Designing an antibody Fv against rat CCL20

The target is rat C-C motif chemokine 20 (CCL20): SNFDCCLTYTKNVYHHARNFVGFTTQMADEACDINAIIFHLKSKRSVCADPKQIWVKRILHLLSLRTKKM

The starting antibody Fv is: VH: QVQLVQSGAEVKKPGASVKVSCKAFGYTSDDYLSHWVRQAPGQGLEWVGWILLSKGTTRYAQKFQGRVTMTRDTSISTAYMELSRLRSDDTAVYYCARQPATEHGGLDSWGQGTMVTVSS VL: DIQMTQSPSSVSASVGDRVTIACQASQYIGDNLNWYQQRPGKAPQLLIYAADVLESGVPSRFSGSGSGTDFTLTINSLQPEDFATYYCQQSLNSLVTFGGGTKLEIK

In silico complex, binder last:
């Protein structure tokens, strides 16, 4: 899906790890001034996440493992 | 789960300004885009702009650029829209609506609307 | 600016009918398309997001389809409460545009 850029990060993780299905990387620019991981959910919602947070790195790792199991 | 309550109806003359408020009640996440959408009598929905409540960053529809100012007071969970140099064709119901700033979806919470009437 | 064109502007139908409402974007918007229902005298309510995902509490007789520029809202087996005005809306690049609306009237 096309997703708008992130302007801020979620403070709370309300989603079980199994609901994350992919991600897009946002690099900061003038319009979208933060680096972000945009996680894609099964519900087709997206979540704006701080790349520096441990939970974000954990979800990215889990997603990489799922693609290798194929 | 979020209830948005807007200020009461306003009657204004051409050339005046109006400021509409939108207060949030109930359990909320930390950050929202607070949108303003208007509807002239018998007409469709028209987006005016949004404000990011945490930062105060705004985006306005080009049609309203230079006449609209959106602000917020996070201590009382309230967003504001001020429209200046009013014209008769600004007569409309003005809605506030919210979407989570960090979970992209639709405008899932709407206020009851504020009727603004501009007449000579 | 992304223009959103809705058709038809109005439709008359009976309880139990199937109705289809179209929405076309002036450029590709992917699935960044939402649908709203507005009953007379009330604020709009979110019905569908991401082109085809029903918002919580929305009856299954509603469905959305489409991607890119052409989108459809379908209401199967109309109920009395479905007589309302329907709007599509896009929000690509944090700029919002609504379609002109489709008024669904009881025949």
């Amino acid at each position: 899906s096309n997703f708008d850029c992130c302007l801020t990060y979620t403070k709370n993780v309300y989603h079980h790890a199994r609901n994350f299905v992919g991600f897009t990387t946002q690099m900061a620019d003038e319009a979208c001034d933060i680096n972000a991981i945009i996680f894609h959910l099964k519900s087709k919602r997206s979540v704006c996440a701080d790349p520096k947070q441990i939970w974000v790195k954990r979800i990215l790792h889990l997603l990489s493992l799922r693609t290798k199991k194929m | 789960q979020v209830q948005l309550v807007q200020s009461g109806a306003e009657v204004k003359k051409p050339g005046a300004s109006v400021k509409v408020s939108c207060k949030a009640f109930g359990y909320t996440s930390d950050d929202y885009l607070s949108h303003w959408v208007r509807q002239a009598p018998g007409q469709g929905l028209e987006w005016v702009g949004w404000i990011l409540l945490s930062k105060g960053t705004t985006r306005y529809a080009q049609k309203f650029q230079g006449r609209v100012t959106m602000t917020r007071d996070t201590s009382i969970s309230t967003a504001y829209m001020e429209l200046s140099r009013l014209r008769s064709d600004d007569t409309a119901v003005y809605y506030c609506a919210r979407q989570p700033a960090t979970e992209h979806g639709g405008l899932d919470s709407w206020g009851q609307g504020t009727m603004v009437t501009v007449s000579s | 600016d992304i223009q959103m064109t809705q058709s038809p502007s109005s439709v008359s139908a009976s309880v139990g009918d199937r109705v289809t409402i179209a929405c076309q974007a002036s450029q590709y918007i992917g699935d960044n398309l939402n649908w709203y229902q507005q009953r007379p005298g009330k604020a709009p309510q979110l019905l569908i997001y991401a082109a085809d995902v029903l918002e919580s509490g929305v009856p299954s007789r509603f469905s959305g389809s489409g991607s890119g520029t052409d989108f459809t809202l379908t209401i199967n087996s109309l109920q009395p409460e479905d007589f309302a005005t329907y709007y599509c809306q896009q929000s690509l690049n944090s700029l919002v545009t609504f379609g002109g609306g489709t008024k669904l009237e009881i025949k």

Numbering is sequential along each chain. Binder residues are marked VH or VL, and unmarked residues belong to the target. All structures and binding outcomes here come from computation, not measurement.

The site spans the target's N-terminal region and the segment from S43 to C48. At the start, VH W50, VH L52 and VH K55 gather around L7. In CDR-H3, VH T102 and VH H104 form backbone hydrogen bonds with C48 and S46, while CDR-L2 faces the basic K44 and R45.

What follows in step 1 from VH A101K and VL G30Y, where the alanine grazes T8 and C48 and the glycine has no lasting contact? The predicted effect is strongly negative. The variant cannot be placed reliably on the target, so crowding by the larger side chains is only a guess.

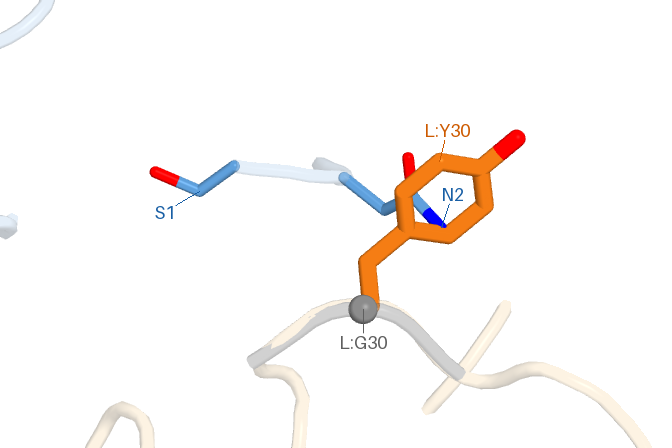
VL G30Y, overlaid on the earlier pose near S1 and N2, with the old residue gray, the new one orange and the target's residues blue. Here and below, any dashes link polar atoms that lie close in one sampled model; the text counts only contacts that most of the models share.

Step 2 makes VH L52I, VL G30R and VL V53L in the starting design. The leucine rests on L7, the valine rests on K44, and the glycine is free of the target. How does the variant fare? It is expected to be a weaker binder. No dependable pose emerges to show which mutation is responsible.

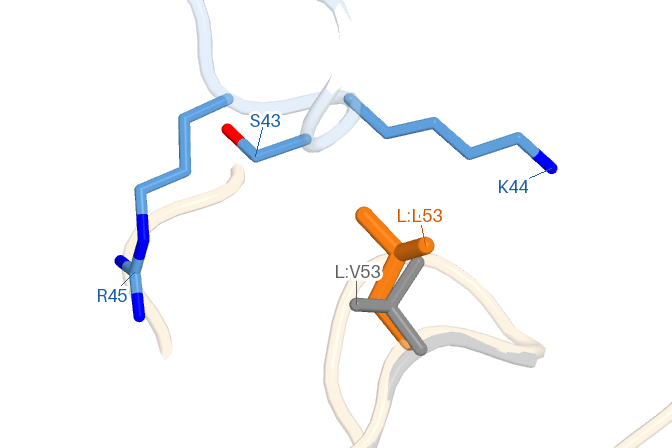
VL V53L, overlaid on the earlier pose beside S43, K44 and R45.

VL N32 brushes N2 and F3, and the backbone of VL N93 hydrogen-bonds to D4. What do VL N32S and VL N93R do in step 3? The modelled interaction gets stronger, and both are carried forward. VL R93 forms a salt bridge with D29 and lies against C32, the serine makes only light contact, and VH L33 settles against L7. Arginine's long reach to an acidic partner is a plausible cause, though the serine may contribute.

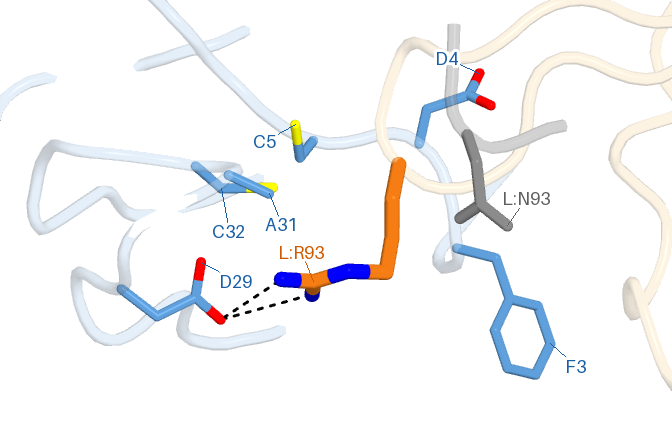
VL N93R with target residues including D4, D29 and C32.

Step 4 pairs VH T57S with VL D31K. The threonine has no steady partner, while the aspartate hydrogen-bonds to the S1 backbone and forms a salt bridge with K44. Which way does the prediction move? The predicted effect is negative, so the step 3 design stays. Neither new residue holds the target, and VH E103 loses H15 and V47, although salt bridges appear elsewhere. Losing the aspartate's contacts may matter in this setting, but that mutation is not isolated.

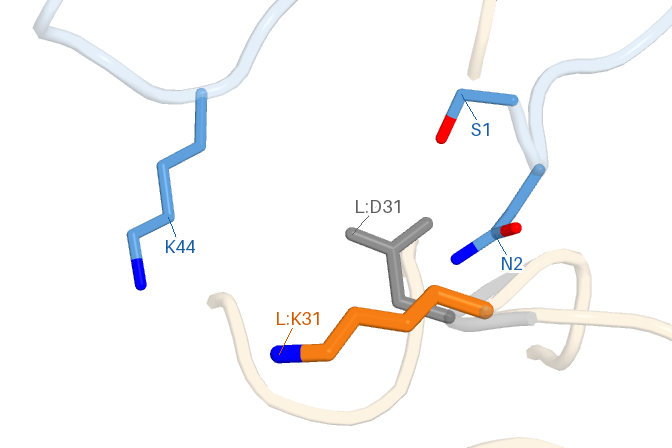
VL D31K with S1, N2 and K44.

VL A50 and VL V53 both lie against K44, to which the alanine's backbone also hydrogen-bonds. What comes of enlarging them in step 5, with VL A50W and VL V53L? A weaker binder is expected. The leucine keeps its contact, but the tryptophan only skims F3 and K44, and the hydrogen bond is gone. The bulky ring may prevent a close approach.

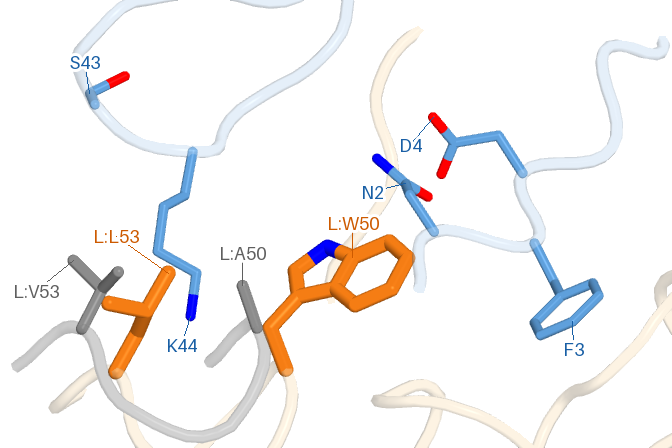
VL A50W and VL V53L near F3, S43 and K44.

Step 6 combines VH K55L, VL G30S and VL L33N. The lysine hydrogen-bonds to the L7 backbone, the glycine grazes F3, and the leucine has no stable target contact. What is the result? The modelled interaction gets much weaker, with no trustworthy pose. A leucine side chain cannot donate the lysine's hydrogen bond, and asparagine at VL 33 might unsettle its loop; either could contribute.

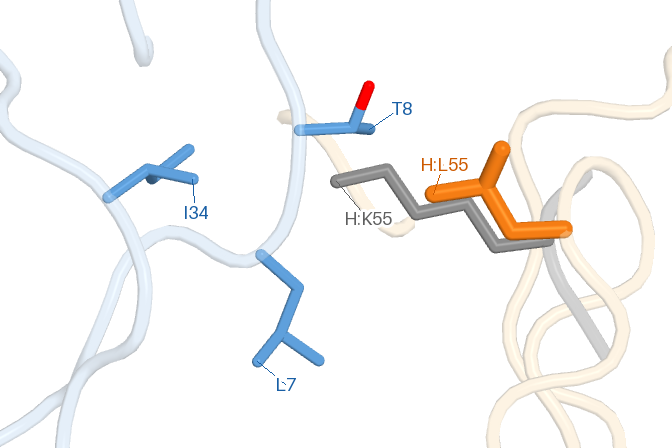
VH K55L with L7, T8 and I34.

Neither VH P100 nor VL V96 touches the target consistently. How do VH P100N and VL V96L play out in step 7? The predicted effect is positive, making this the best design so far. The asparagine just reaches R45, and the leucine stays clear of the target. VH D31 gains a salt bridge with K11 and VH E103 a backbone hydrogen bond to R45, while VL E55 loses its bridge to R45. The benefit may be indirect, through altered loop shape.

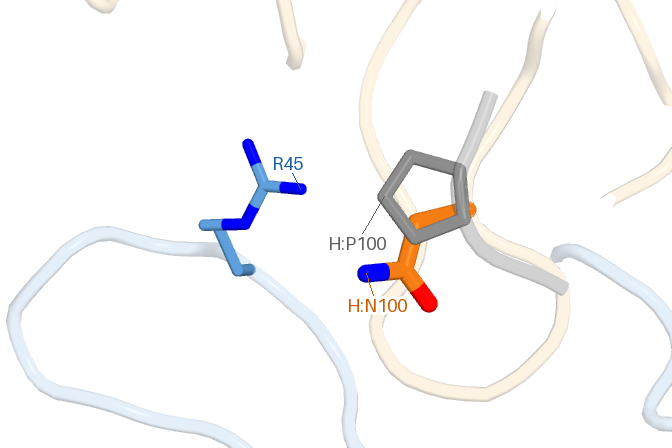
VH P100N beside R45.

VL S32 now hydrogen-bonds to D4, and VL R93 engages D29 and C32. What if step 8 restores the asparagines, with VL S32N and VL R93N? The modelled interaction weakens, so serine and arginine stay. The asparagines manage only glancing contacts around F3 and D4. This supports the value of the pair without separating its members.

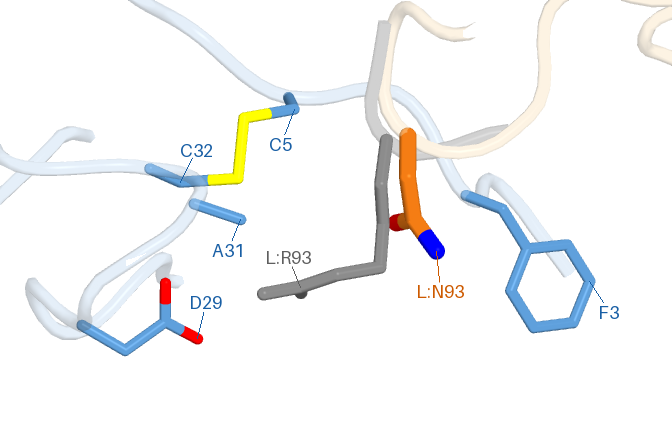
VL R93N with target residues including F3, D29 and C32.

What happens in step 9 with VH T57S and VH Q99K, at positions that lack steady target contact? The variant is expected to be a much weaker binder. VH K99 makes a salt bridge with D4, but VH L52 loses T8 and VH E103 loses H15. The new charge pair may come at the expense of the surrounding fit.

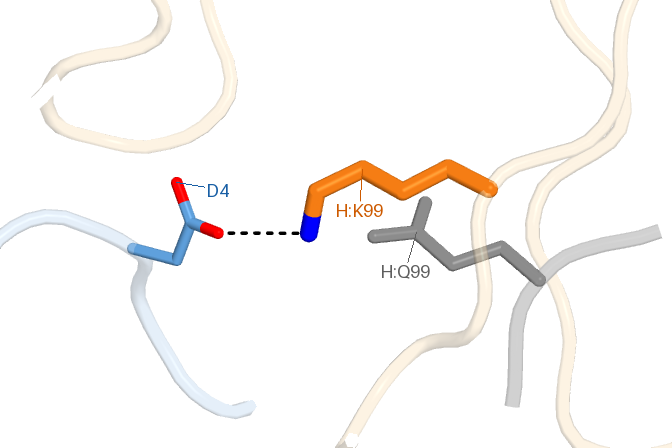
VH Q99K beside D4.

VH L33 lightly touches L7, and VH G105 does the same with R45. How does step 10, VH L33D with VH G105R, compare with the best design so far? Its predicted effect is strongly negative. Without a reliable pose, the reasons are conjecture: aspartate would put a charge beside hydrophobic L7, and arginine would bring bulk and like charge toward R45.

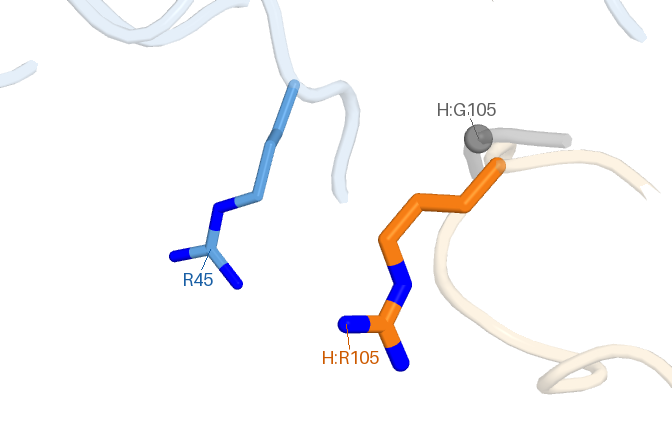
VH G105R beside R45.

Step 11 makes VH L33K, again next to L7, and VL Y49F. This framework tyrosine leans on R45 and hydrogen-bonds to the S43 backbone. What is the effect? The modelled interaction becomes far weaker. The lysine lies against L7 and the phenylalanine still meets R45, but the S43 bond is lost, as is the backbone bond from VH E103 to R45. The missing hydroxyl and the charge near L7 are both plausible causes.

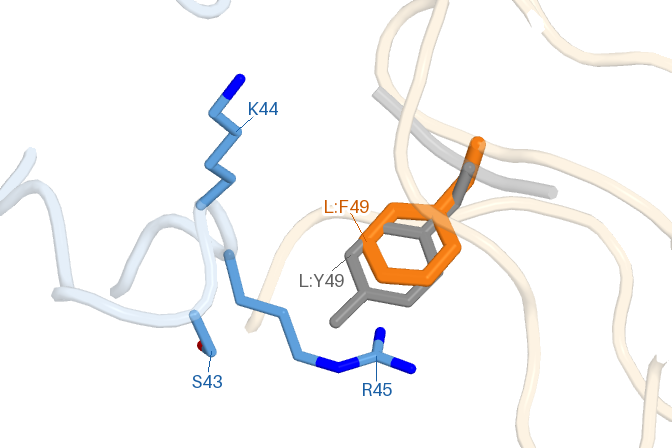
VL Y49F with S43, K44 and R45.

What about VH L52W and VL Y49A in step 12, replacing the leucine that covers L7 and T8 and the tyrosine that meets S43 and R45? A much weaker binder is expected, and its position on the target is uncertain. Tryptophan may crowd one patch, while alanine may leave a gap at the other.

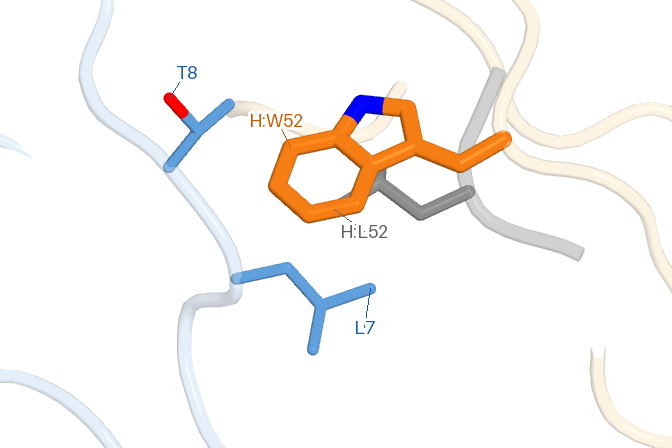
VH L52W with L7 and T8.

Step 13 changes the same leucine with VH L52F and adds VH E103Q. The glutamate hydrogen-bonds to H15, rests against H15 and V47, and makes a backbone bond to R45. Where does this lead? The predicted effect is negative and large. Phenylalanine keeps L7 and T8, but glutamine only brushes R45 and S46, and VH T102 trades its backbone bond with C48 for one to T10. This suggests a displaced CDR-H3, which either mutation might cause.

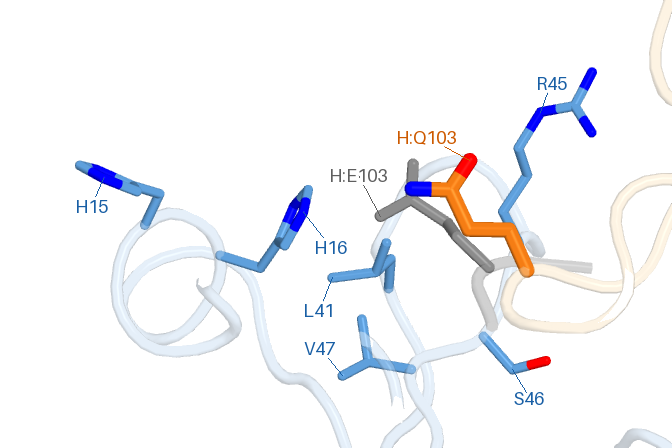
VH E103Q among target residues including H15, R45, S46 and V47.

VH D31 forms a salt bridge with K11, VH A101 grazes T8 and C48, and VL S91 grazes D4. What do VH D31E, VH A101R and VL S91Y bring in step 14? The modelled interaction gets weaker. The glutamate lies along K11 and bonds to its backbone instead, while the arginine and tyrosine make only faint contacts. Despite gains elsewhere, VH T102 loses T8, Y9 and C48, so the added bulk may shift CDR-H3.

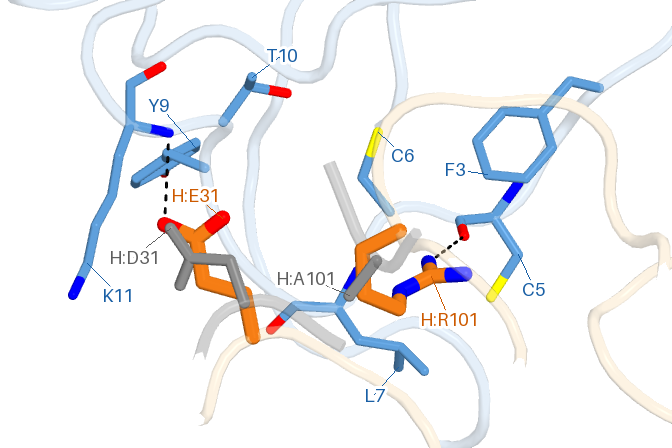
VH D31E and VH A101R near F3, L7, Y9 and K11.

Step 15 applies VH L107E, VL G30S and VL D31K to the step 7 design. Of the old residues, only the aspartate has a steady contact, a salt bridge with K44. How does the combination do? It is expected to be a stronger binder, and all three mutations are kept. VH E107 just reaches R45, VL K31 brushes N2, and VL S30 stays free. VL A50 gains N2 and VL S94 gains C5, while VL Y49 loses R45 and VL D52 loses its bridge to K44. Glutamate near R45 may help electrostatically, but the contacts do not clearly explain the gain. Both VL mutations appeared in losing variants earlier, so a combination's result need not apply to each member.

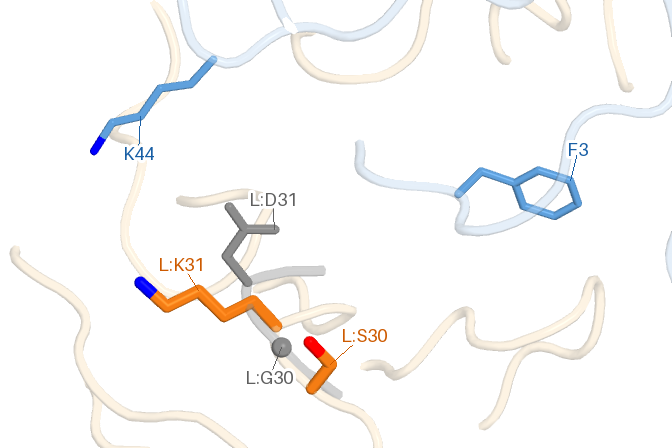
VL D31K and VL G30S with F3 and K44.

With VH L52 against L7 and T8, and VL N34 lacking a steady partner, what do VH L52H and VL N34S yield in step 16? The predicted effect is negative. Histidine hydrogen-bonds to T8 but gives up L7, and the serine skims S1 and N2. Other contacts form with S1 and F3, while VL A50 loses N2 and VL S94 loses C5. A polar ring may be a poor substitute for leucine beside L7.

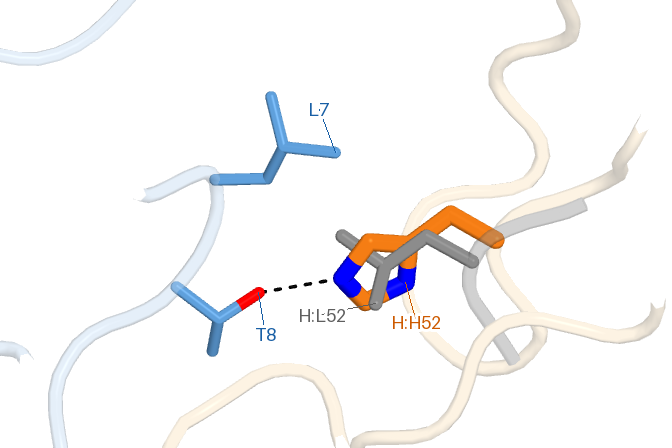
VH L52H with L7 and T8.

VH A101 sits lightly against T8 and C48, and the backbone of VH G105 hydrogen-bonds to R45. What results from VH A101F and VH G105E in step 17? The modelled interaction gets much weaker. Phenylalanine reaches N2 and L7, and glutamate hydrogen-bonds to S1, N2 and S46, yet VH H104 loses F3 and its backbone pairing with S46. The new contacts apparently cannot make up for disturbing the loop's fit.

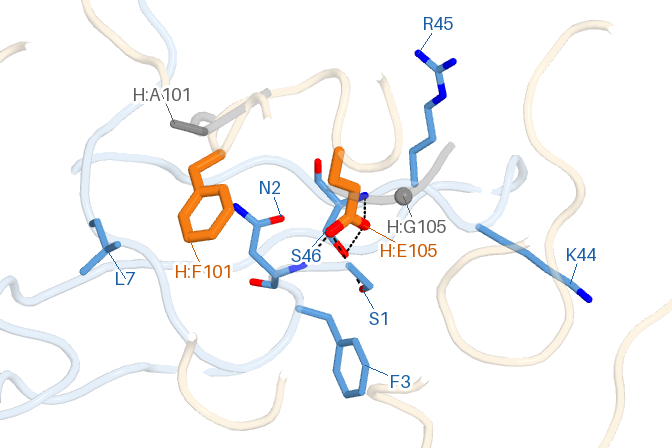
VH G105E and VH A101F near S1, N2, L7, R45 and S46.

The best design overall comes from step 15 and is predicted to bind much more strongly than the start. It carries VH P100N, VH L107E, VL G30S, VL D31K, VL N32S, VL N93R and VL V96L: VH: QVQLVQSGAEVKKPGASVKVSCKAFGYTSDDYLSHWVRQAPGQGLEWVGWILLSKGTTRYAQKFQGRVTMTRDTSISTAYMELSRLRSDDTAVYYCARQNATEHGGEDSWGQGTMVTVSS VL: DIQMTQSPSSVSASVGDRVTIACQASQYISKSLNWYQQRPGKAPQLLIYAADVLESGVPSRFSGSGSGTDFTLTINSLQPEDFATYYCQQSLRSLLTFGGGTKLEIK

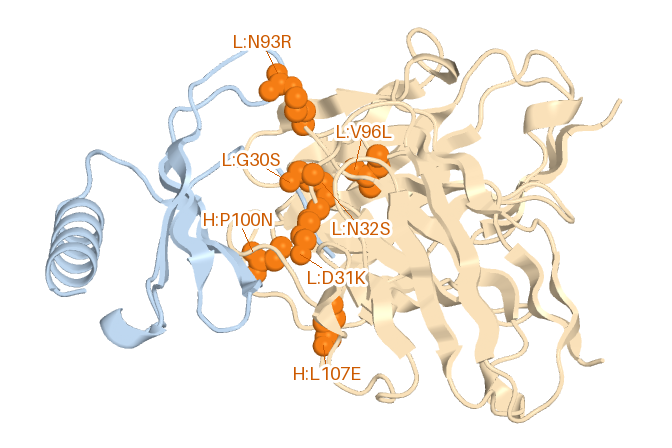
The whole final complex, with the target pale blue, the binder pale orange and side chains that differ from the start as orange spheres.

The predictions favor a CDR-H3 that lies closely along the target strand, with backbone hydrogen bonds from VH T102 to C48, VH H104 to S46 and VH G105 to R45. The threonine also covers T8 through T10, the histidine meets F3, and VH E103 rests on V47. Small residues appear to suit VH 101 and VH 105. Around L7, the favored surface is hydrophobic, made of VH L33, VH W50 and VH L52, with VH K55 donating a hydrogen bond to the backbone.

At the edges, the predictions favor complementary charges: acidic VH D31 for K11, and long, basic VL R93 for D29, accompanied by serine at VL 32. Compact VL A50, VL V53 and VL S94 meet N2, K44 and C5, respectively. Since mutations always come in groups here, the cautions are inferences: the predictions disfavor bulk at VH 101, VH 105 or VL 50, charge at VH 33, lysine at VH 99, and replacement of VH L52, VH E103 or VL Y49.